Minibinder substitutions against very short patch repair protein

The target was the very short patch repair protein of Moorella stamsii.

Target sequence: MASVRSKNTKLELRLKNALMLQGLKPLSHDEYVTKYGESLVGSPDAIFPEARLAIFCDGCFWHGCPLHYQLPATRQDFWRKKIEENIARDRRVDAALTTAGWRVKRIWGHELKKKNLDRVVEDIIKLLNNPTGF

Starting binder sequence: MSEEVKKLLEKVEDQLEEERDILEDQAKEVKKELKDGDPDIIESAFESAYKQIKSEILDENAESLDEEVRKEVKERVKKMVDEVMEEFKKQ

Co-folded model of the target and the binder:
């Protein structure tokens, strides 16, 4: 049975493992629901409840990644609308989480590659160490 | 094929493995939207992915590429993306 969201990709596992090597304990959304009896809007990919930090791993393809983005040559009106809808949905999810007291961090798929992973982990650690930061 | 080119192509294959994982994951996330569209939507989606992946791999290896090697890299990217697209169509 295919999941509603693709979880446990090789790249997402790298992030989880790297955070765990730093002594951190991110929860998956399923683990959060089990522990707290409630779900979070948007089903974040990694959750730090005590820091109220929700992390999404967003794909680079067909989602509006700002780096190296190229619209397909055909059906550009369809693709532009699709990307605008993704951005609007993400903004609604972010607003709902922020209103509920959560901070939101969105990480693009290309940022989870080996060359970028240390920087992403450092950014997350800085967020965890500064609970009043953005 | 020189040893230098062999090592470069091994690096490119490692990069393609990471890109394949990302592409397969995202295709699953938008599977309904892609399969409910006409056939041109599927092909245009993967054509866009091909162009993005090609650009990123060529840029990451720009200092190491002559024109023949660049052509080989483009062919390997195309092959990987086509494989993912064909697997996607079978589901």
């Amino acid at each position: 049975m295919a999941s509603v969201r693709s979880k446990n990709t090789k790249l997402e596992l790298r992030l989880k493992n790297a955070l765990m090597l730093q002594g951190l304990k991110p929860l998956s959304h399923d683990e959060y629901v089990t522990k707290y009896g409630e779900s979070l809007v948007g089903s974040p990919d990694a959750i730090f409840p005590e820091a109220r930090l929700a992390i999404f791993c967003d794909g680079c393809f067909w989602h509006g990644c700002p780096l190296h983005y190229q619209l397909p040559a055909t059906r550009q009106d369809f693709w532009r609308k699709k990307i605008e809808e993704n951005i609007a949905r993400d903004r609604r999810v972010d607003a709902a989480l922020t209103t509920a007291g959560w901070r939101v961090k969105r990480i693009w798929g290309h940022e989870l590659k080996k060359k970028n992973l240390d920087r992403v982990v450092e950014d997350i650690i800085k967020l965890l160490n500064n609970p009043t930061g953005f | 094929m020189s040893e230098e080119v062999k090592k470069l192509l091994e690096k490119v294959e490692d990069q393609l493995e990471e890109e394949r994982d990302i592409l397969e994951d995202q295709a699953k996330e938008v599977k309904k939207e892609l399969k409910d569209g006409d056939p041109d939507i599927i092909e245009s989606a993967f054509e866009s992915a091909y162009k993005q992946i090609k650009s990123e791999i060529l840029d990451e290896n720009a200092e190491s590429l002559d024109e023949e090697v660049r052509k080989e890299v483009k062919e390997r990217v195309k092959k990987m993306v086509d494989e993912v697209m064909e697997e996607f169509k079978k589901q």

All structures and outcomes described here were predicted by a model, and none was measured.

The first design put E33N, S44Y and S48F into the starting binder, which served as the template, and computed binding stayed about level. Binder N33 traded a salt bridge with target K82 for hydrogen bonds to K82 and N86. On helix 2, Y44 replaced a hydrogen bond to target W79 with packing against T74, R75 and W79, while F48 lost a hydrogen bond to Q70 but reached F61. The binder shifted, and gains may have offset losses. The template was kept.

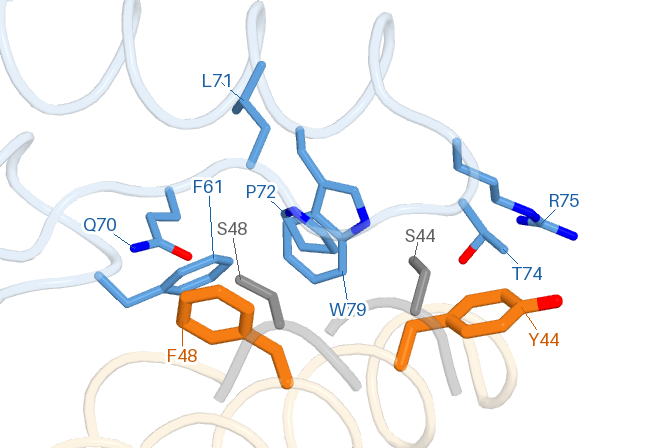
Binder S48F and S44Y near target F61, Q70, P72, R75 and W79, with old side chains gray, new ones orange and target residues blue. These views use one predicted model apiece and draw its polar contacts as dashes; the discussion ignores those that don't recur across predictions.

A45G, E56D and E60I came out far behind in the prediction, with no reliable placement on the target. In the template, helix 2 residue A45 lay against target W62 and W79, while E56 and E60 paired with target K113 and K115. Glycine may have loosened the helix and uncovered the tryptophans, and isoleucine could not form a salt bridge.

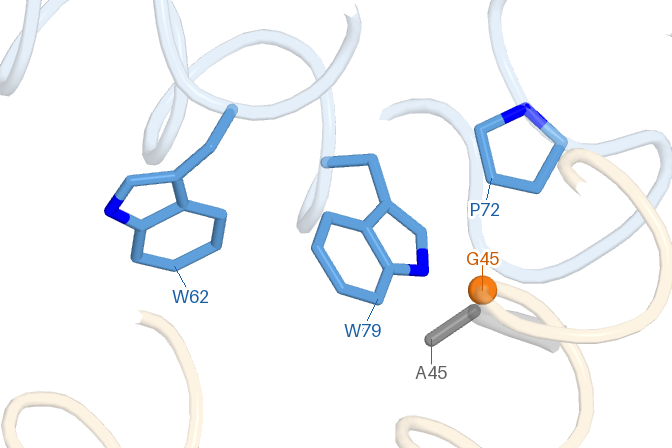
Binder A45G with target W62, P72 and W79.

Together, L23W, Q26I and E56L were expected to reduce affinity. Binder L23 and Q26, on helix 1, had rested on target F61 and W62, and E56 had supplied a charge opposite K113. The substitutions changed both shape and polarity, but the bound position was too uncertain to show which mattered.

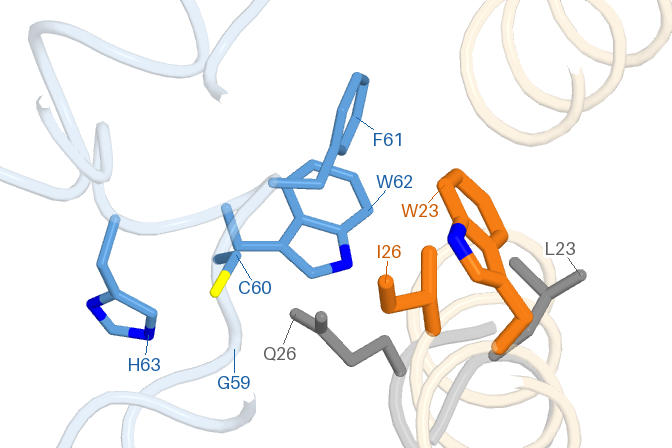
Binder Q26I and L23W around target C60, F61 and W62.

With S44R, I53F and E56Q, computed binding fell steeply and no convincing complex emerged. Binder S44 had hydrogen-bonded to target W79, and I53 had touched F61. Adding arginine while neutralizing E56 plausibly suited this lysine- and arginine-rich surface poorly.

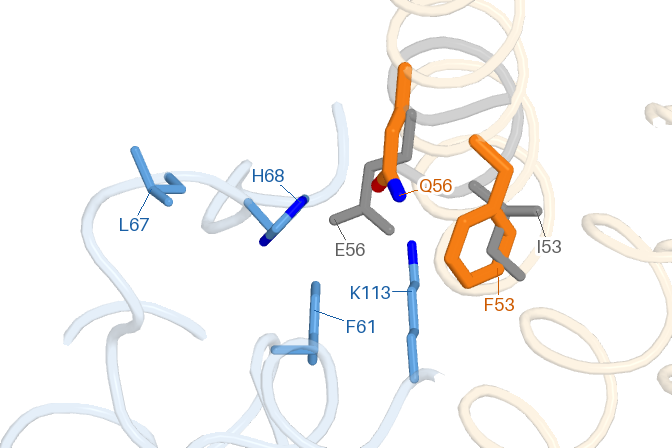
Binder E56Q and I53F near target F61, H68 and K113.

The design with L23R, E29K and A49M finished about even with the template in the prediction and was not adopted. Binder K29 settled against target W62, whereas R23 and M49 lacked their predecessors' contacts with F61. Binder Q26 also lost its hydrogen bonds to the target backbone, so these interactions appeared dispensable in this combination.

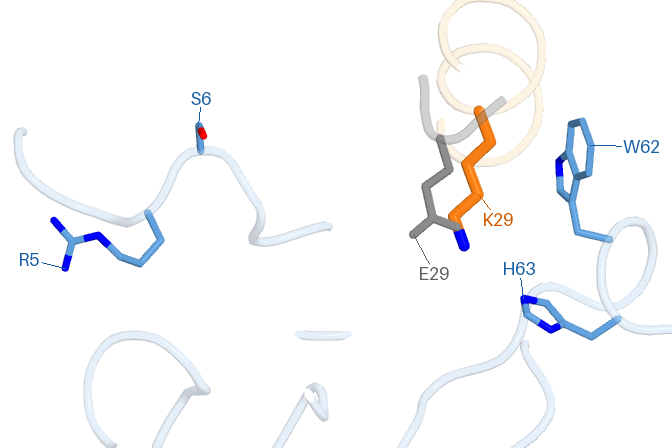
Binder E29K with target R5, S6, W62 and H63.

L34I, E47A and E56D left expected affinity essentially unchanged, and the template stayed. In the binder's loop, I34 kept target W79 but let go of W62. Binder position 47 had been peripheral anyway. The shorter D56 exchanged the salt bridge with target K113 for a hydrogen bond to H68, suggesting that this substitution alone did not explain its earlier setback.

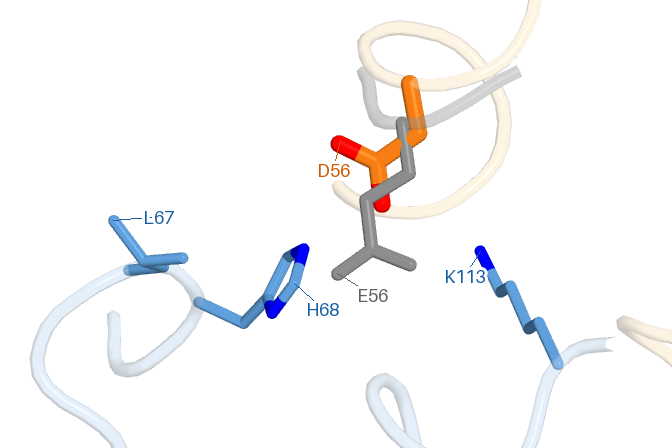
Binder E56D beside target L67, H68 and K113.

E18P, D38G and I41V were computed to be strongly unfavorable, leaving the binding position unresolved. Binder E18 and D38 had formed salt bridges with target R14 and R75, and I41 had packed against R75 and F78. Both acids were removed, and proline, which lacks a backbone NH, probably disturbed helix 1.

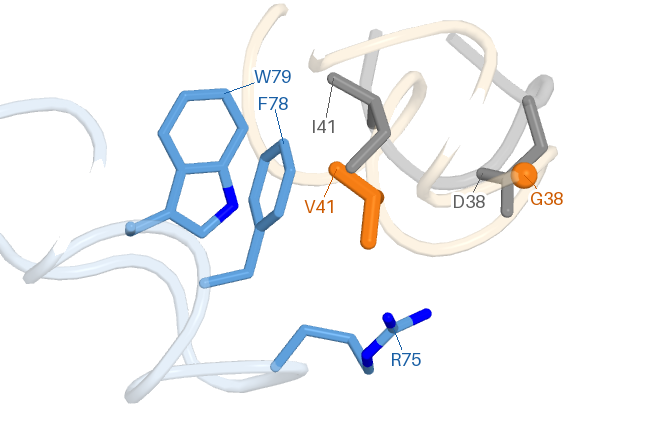
Binder I41V and D38G near target R75, F78 and W79.

Computed binding went down with E29F, S48T and E56H. Binder E29 had only grazed target S6, S48 had bonded to the backbone of Q70, and E56 had paired with K113. No dependable complex was available to explain the decline, though losing two acids may have contributed.

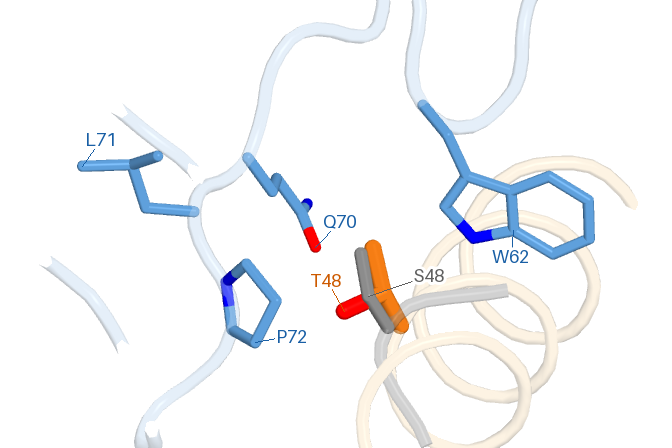
Binder S48T with target W62, Q70, L71 and P72.

Q26P, D38L and A49H were expected to reduce affinity sharply, and the binder found no settled position. Binder Q26 and A49 had both contacted target F61. Proline likely distorted helix 1 at this aromatic patch, while leucine could not replace the pairing of binder D38 with target R75.

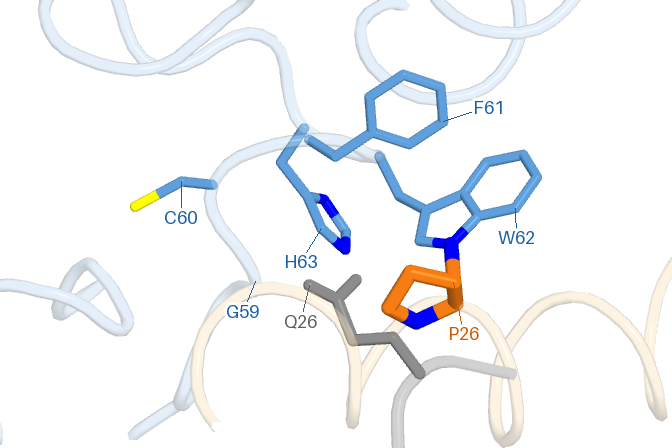
Binder Q26P near target G59, C60, F61 and W62.

The combination of E19A, L23F and S55G came out behind in the prediction, with an uncertain bound structure. Alanine removed the acid that had paired with target K113, and phenylalanine added bulk beside target F61 and W62. Binder S55 had no lasting contact, so any cost of glycine probably arose within helix 2.

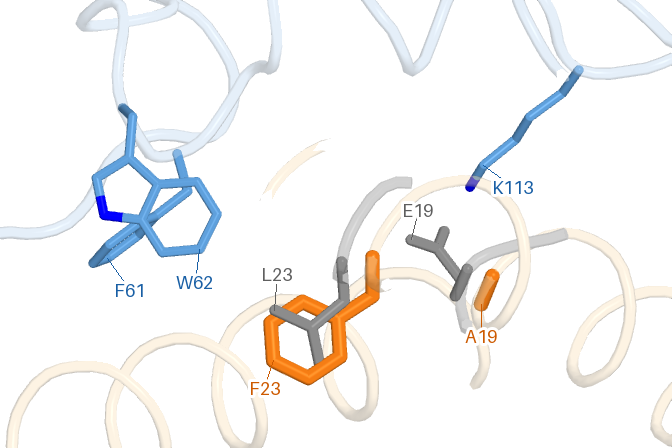
Binder L23F and E19A with target F61, W62 and K113.

For E18V, D25E and E60M, computed binding dropped a long way and no trustworthy complex was found. Binder D25, which had touched target T9, merely grew longer. The other substitutions removed the acids facing target R14 and K115, which seemed the likelier cause.

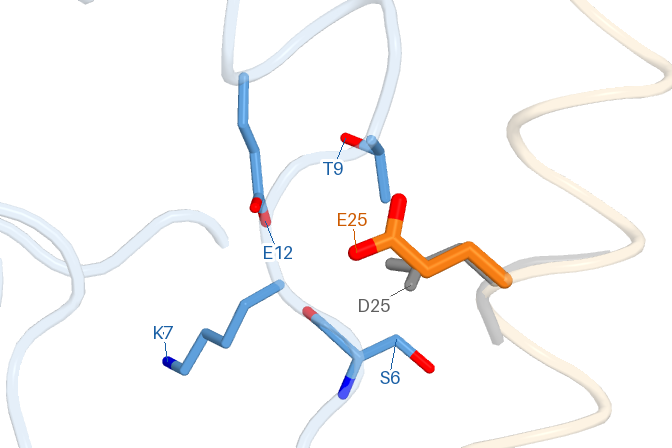
Binder D25E, laid onto the template's position, near target S6, K7, T9 and E12.

E18D, V30A and S48Y were expected to enhance affinity, and this design became the template. Binder D18 preserved the salt bridge with target R14, and the smaller A30 still touched W62. Y48 spread across target F61, Q70, L71 and P72 while retaining a hydrogen bond to the Q70 backbone, a plausible benefit of a ring with a polar tip. The binder shifted: L23 left the aromatic patch, and D14 and E17 gained salt bridges with target K114. No substitution could be credited alone.

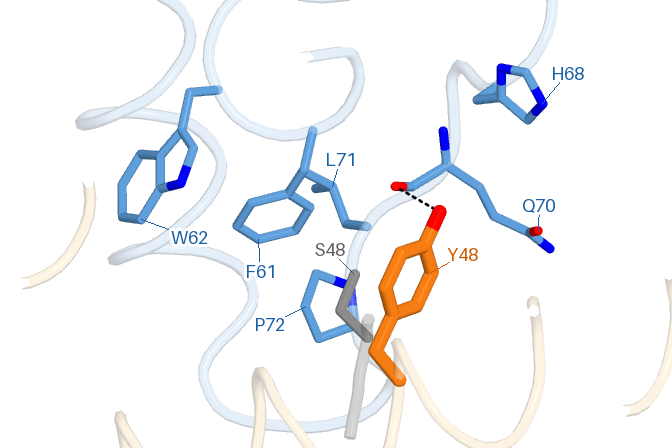
Binder S48Y among target F61, H68, Q70, L71 and P72.

Against this template, D21Y, E24Q and E56K were computed to be highly unfavorable, with no credible placement. Binder D21, E24 and E56 had paired with target R14, K10 and K113, respectively. Neutralizing two acids and reversing the third probably undermined the charge match.

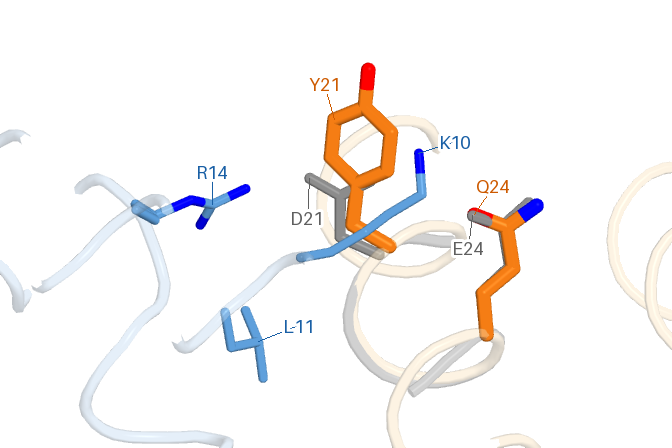
Binder D21Y and E24Q, laid onto the template's position, near target K10, L11 and R14.

K32R, A45M and E75K came out far ahead in the prediction and were carried forward as the template. Binder K32 had made no lasting contact, but R32 lay against target R5 and S6 and hydrogen-bonded to S6. Where A45 had touched only target W79, the long, flexible M45 reached F61, W62 and W79. Binder K28 also engaged target S6 and K7, while position 75, on helix 3, stayed off the interface. Fuller aromatic packing and a hold on the target's N-terminal loop may both have helped.

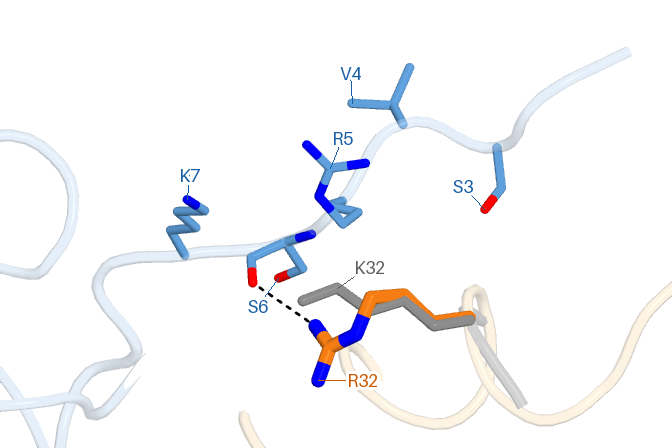
Binder K32R alongside target V4, R5, S6 and K7.

Computed binding hardly moved with Q26M, L34I and I57L, so the template stood. Binder M26 reproduced glutamine's contacts with target F61 and W62, suggesting that the amide was unnecessary. I34 kept target W62 but lost F78 and W79, and binder position 57 remained out of steady contact.

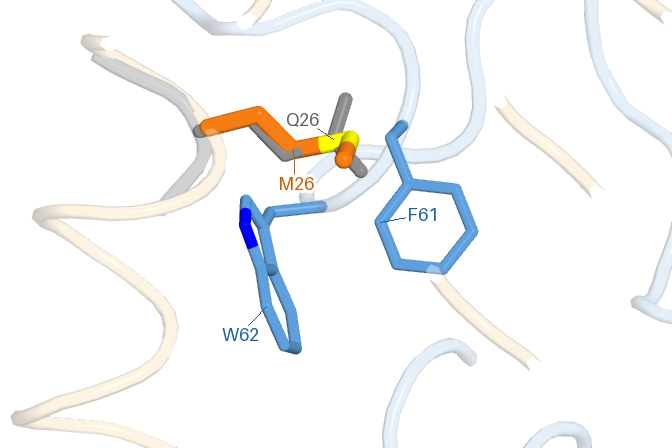
Binder Q26M with target F61 and W62.

Q26F, I41V and K51I were computed to be unfavorable. Binder F26 retained target F61 and W62, but binder M45 lost both, perhaps displaced by the rigid ring. The shorter V41 no longer reached target R75, and position 51 lost only a glancing contact with A73.

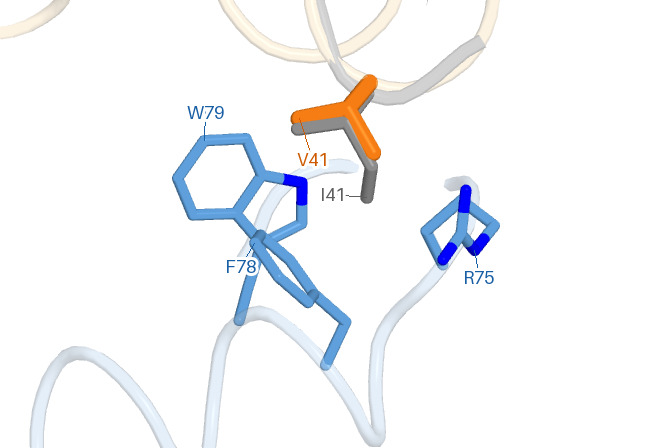
Binder I41V beside target R75, F78 and W79.

The design carrying K28E, A30G and E33L also trailed in the prediction. Binder E28 released target S6 and K7, G30 scarcely reached W62, and L33 could not maintain the salt bridges with K82 and R89. Binder Q26 lost its packing against W62 too. The decline probably reflected several of these losses along helix 1.

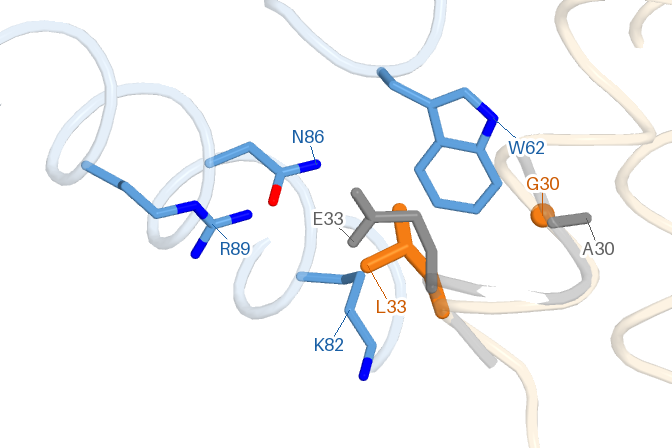
Binder E33L and A30G near target W62, K82, N86 and R89.

E19D, E33N and S44F were expected to reduce affinity greatly. Binder D19 still paired with target K113, but N33 traded the K82 and R89 salt bridges for a hydrogen bond to N86. F44 gave up the hydrogen bond to target W79 to lie against T74 and R75, and binder K28 left the N-terminal loop. Similar changes at 33 and 44 had been tolerated in the first design, so their cost may have depended on the surrounding residues.

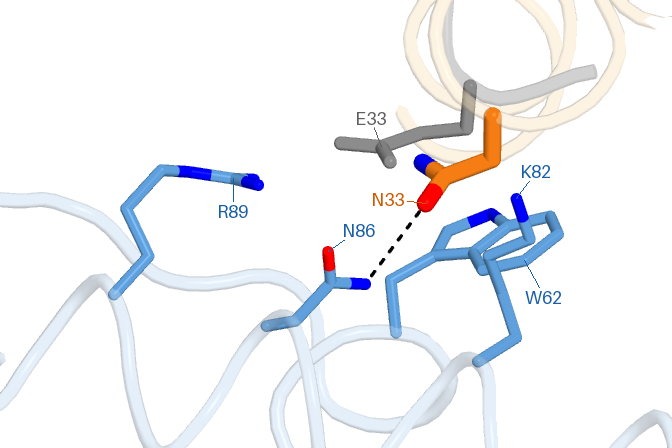
Binder E33N with target W62, K82, N86 and R89.

The best design overall was the template carrying E18D, V30A, K32R, A45M, S48Y and E75K. It came out far ahead of the start in the prediction, with a confidently modelled interface.

Final binder sequence: MSEEVKKLLEKVEDQLEDERDILEDQAKEAKRELKDGDPDIIESMFEYAYKQIKSEILDENAESLDEEVRKEVKKRVKKMVDEVMEEFKKQ

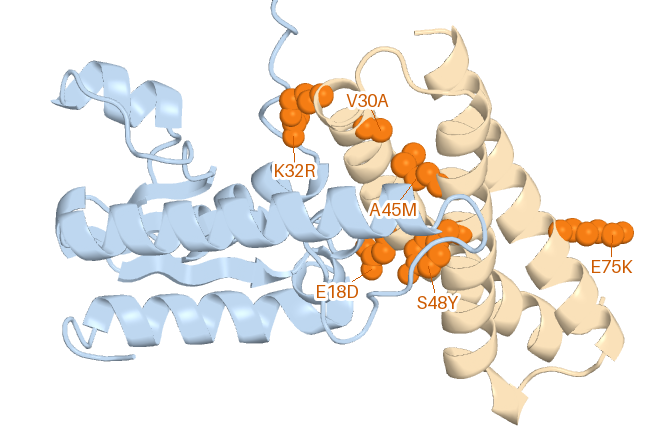
The final complex, with the target pale blue, the binder pale orange and side chains that differ from the start as orange spheres.

The predictions favored a binder that covered the target's aromatic patch of F61, W62, F78 and W79. That meant methionine at binder position 45, glutamine or methionine at 26, alanine at 30, leucine or isoleucine at 34 and isoleucine at 41, with serine at 44 bonding to W79 and tyrosine at 48 against the Q70 to P72 loop. Around this patch they favored acids: binder 14, 17, 18, 19, 21, 24, 56 and 60 facing target K10, R14 and K113 to K115, and binder 33 and 38 facing K82, R89 and R75. Long basic side chains at binder 28 and 32 suited the target's N-terminal loop.

The predictions disfavored designs with proline or glycine in the binding helices, an aromatic ring at binder 23 or 26, or several interface acids removed at once. Because substitutions always came in groups, these preferences were inferred from combinations and were not established for any single position.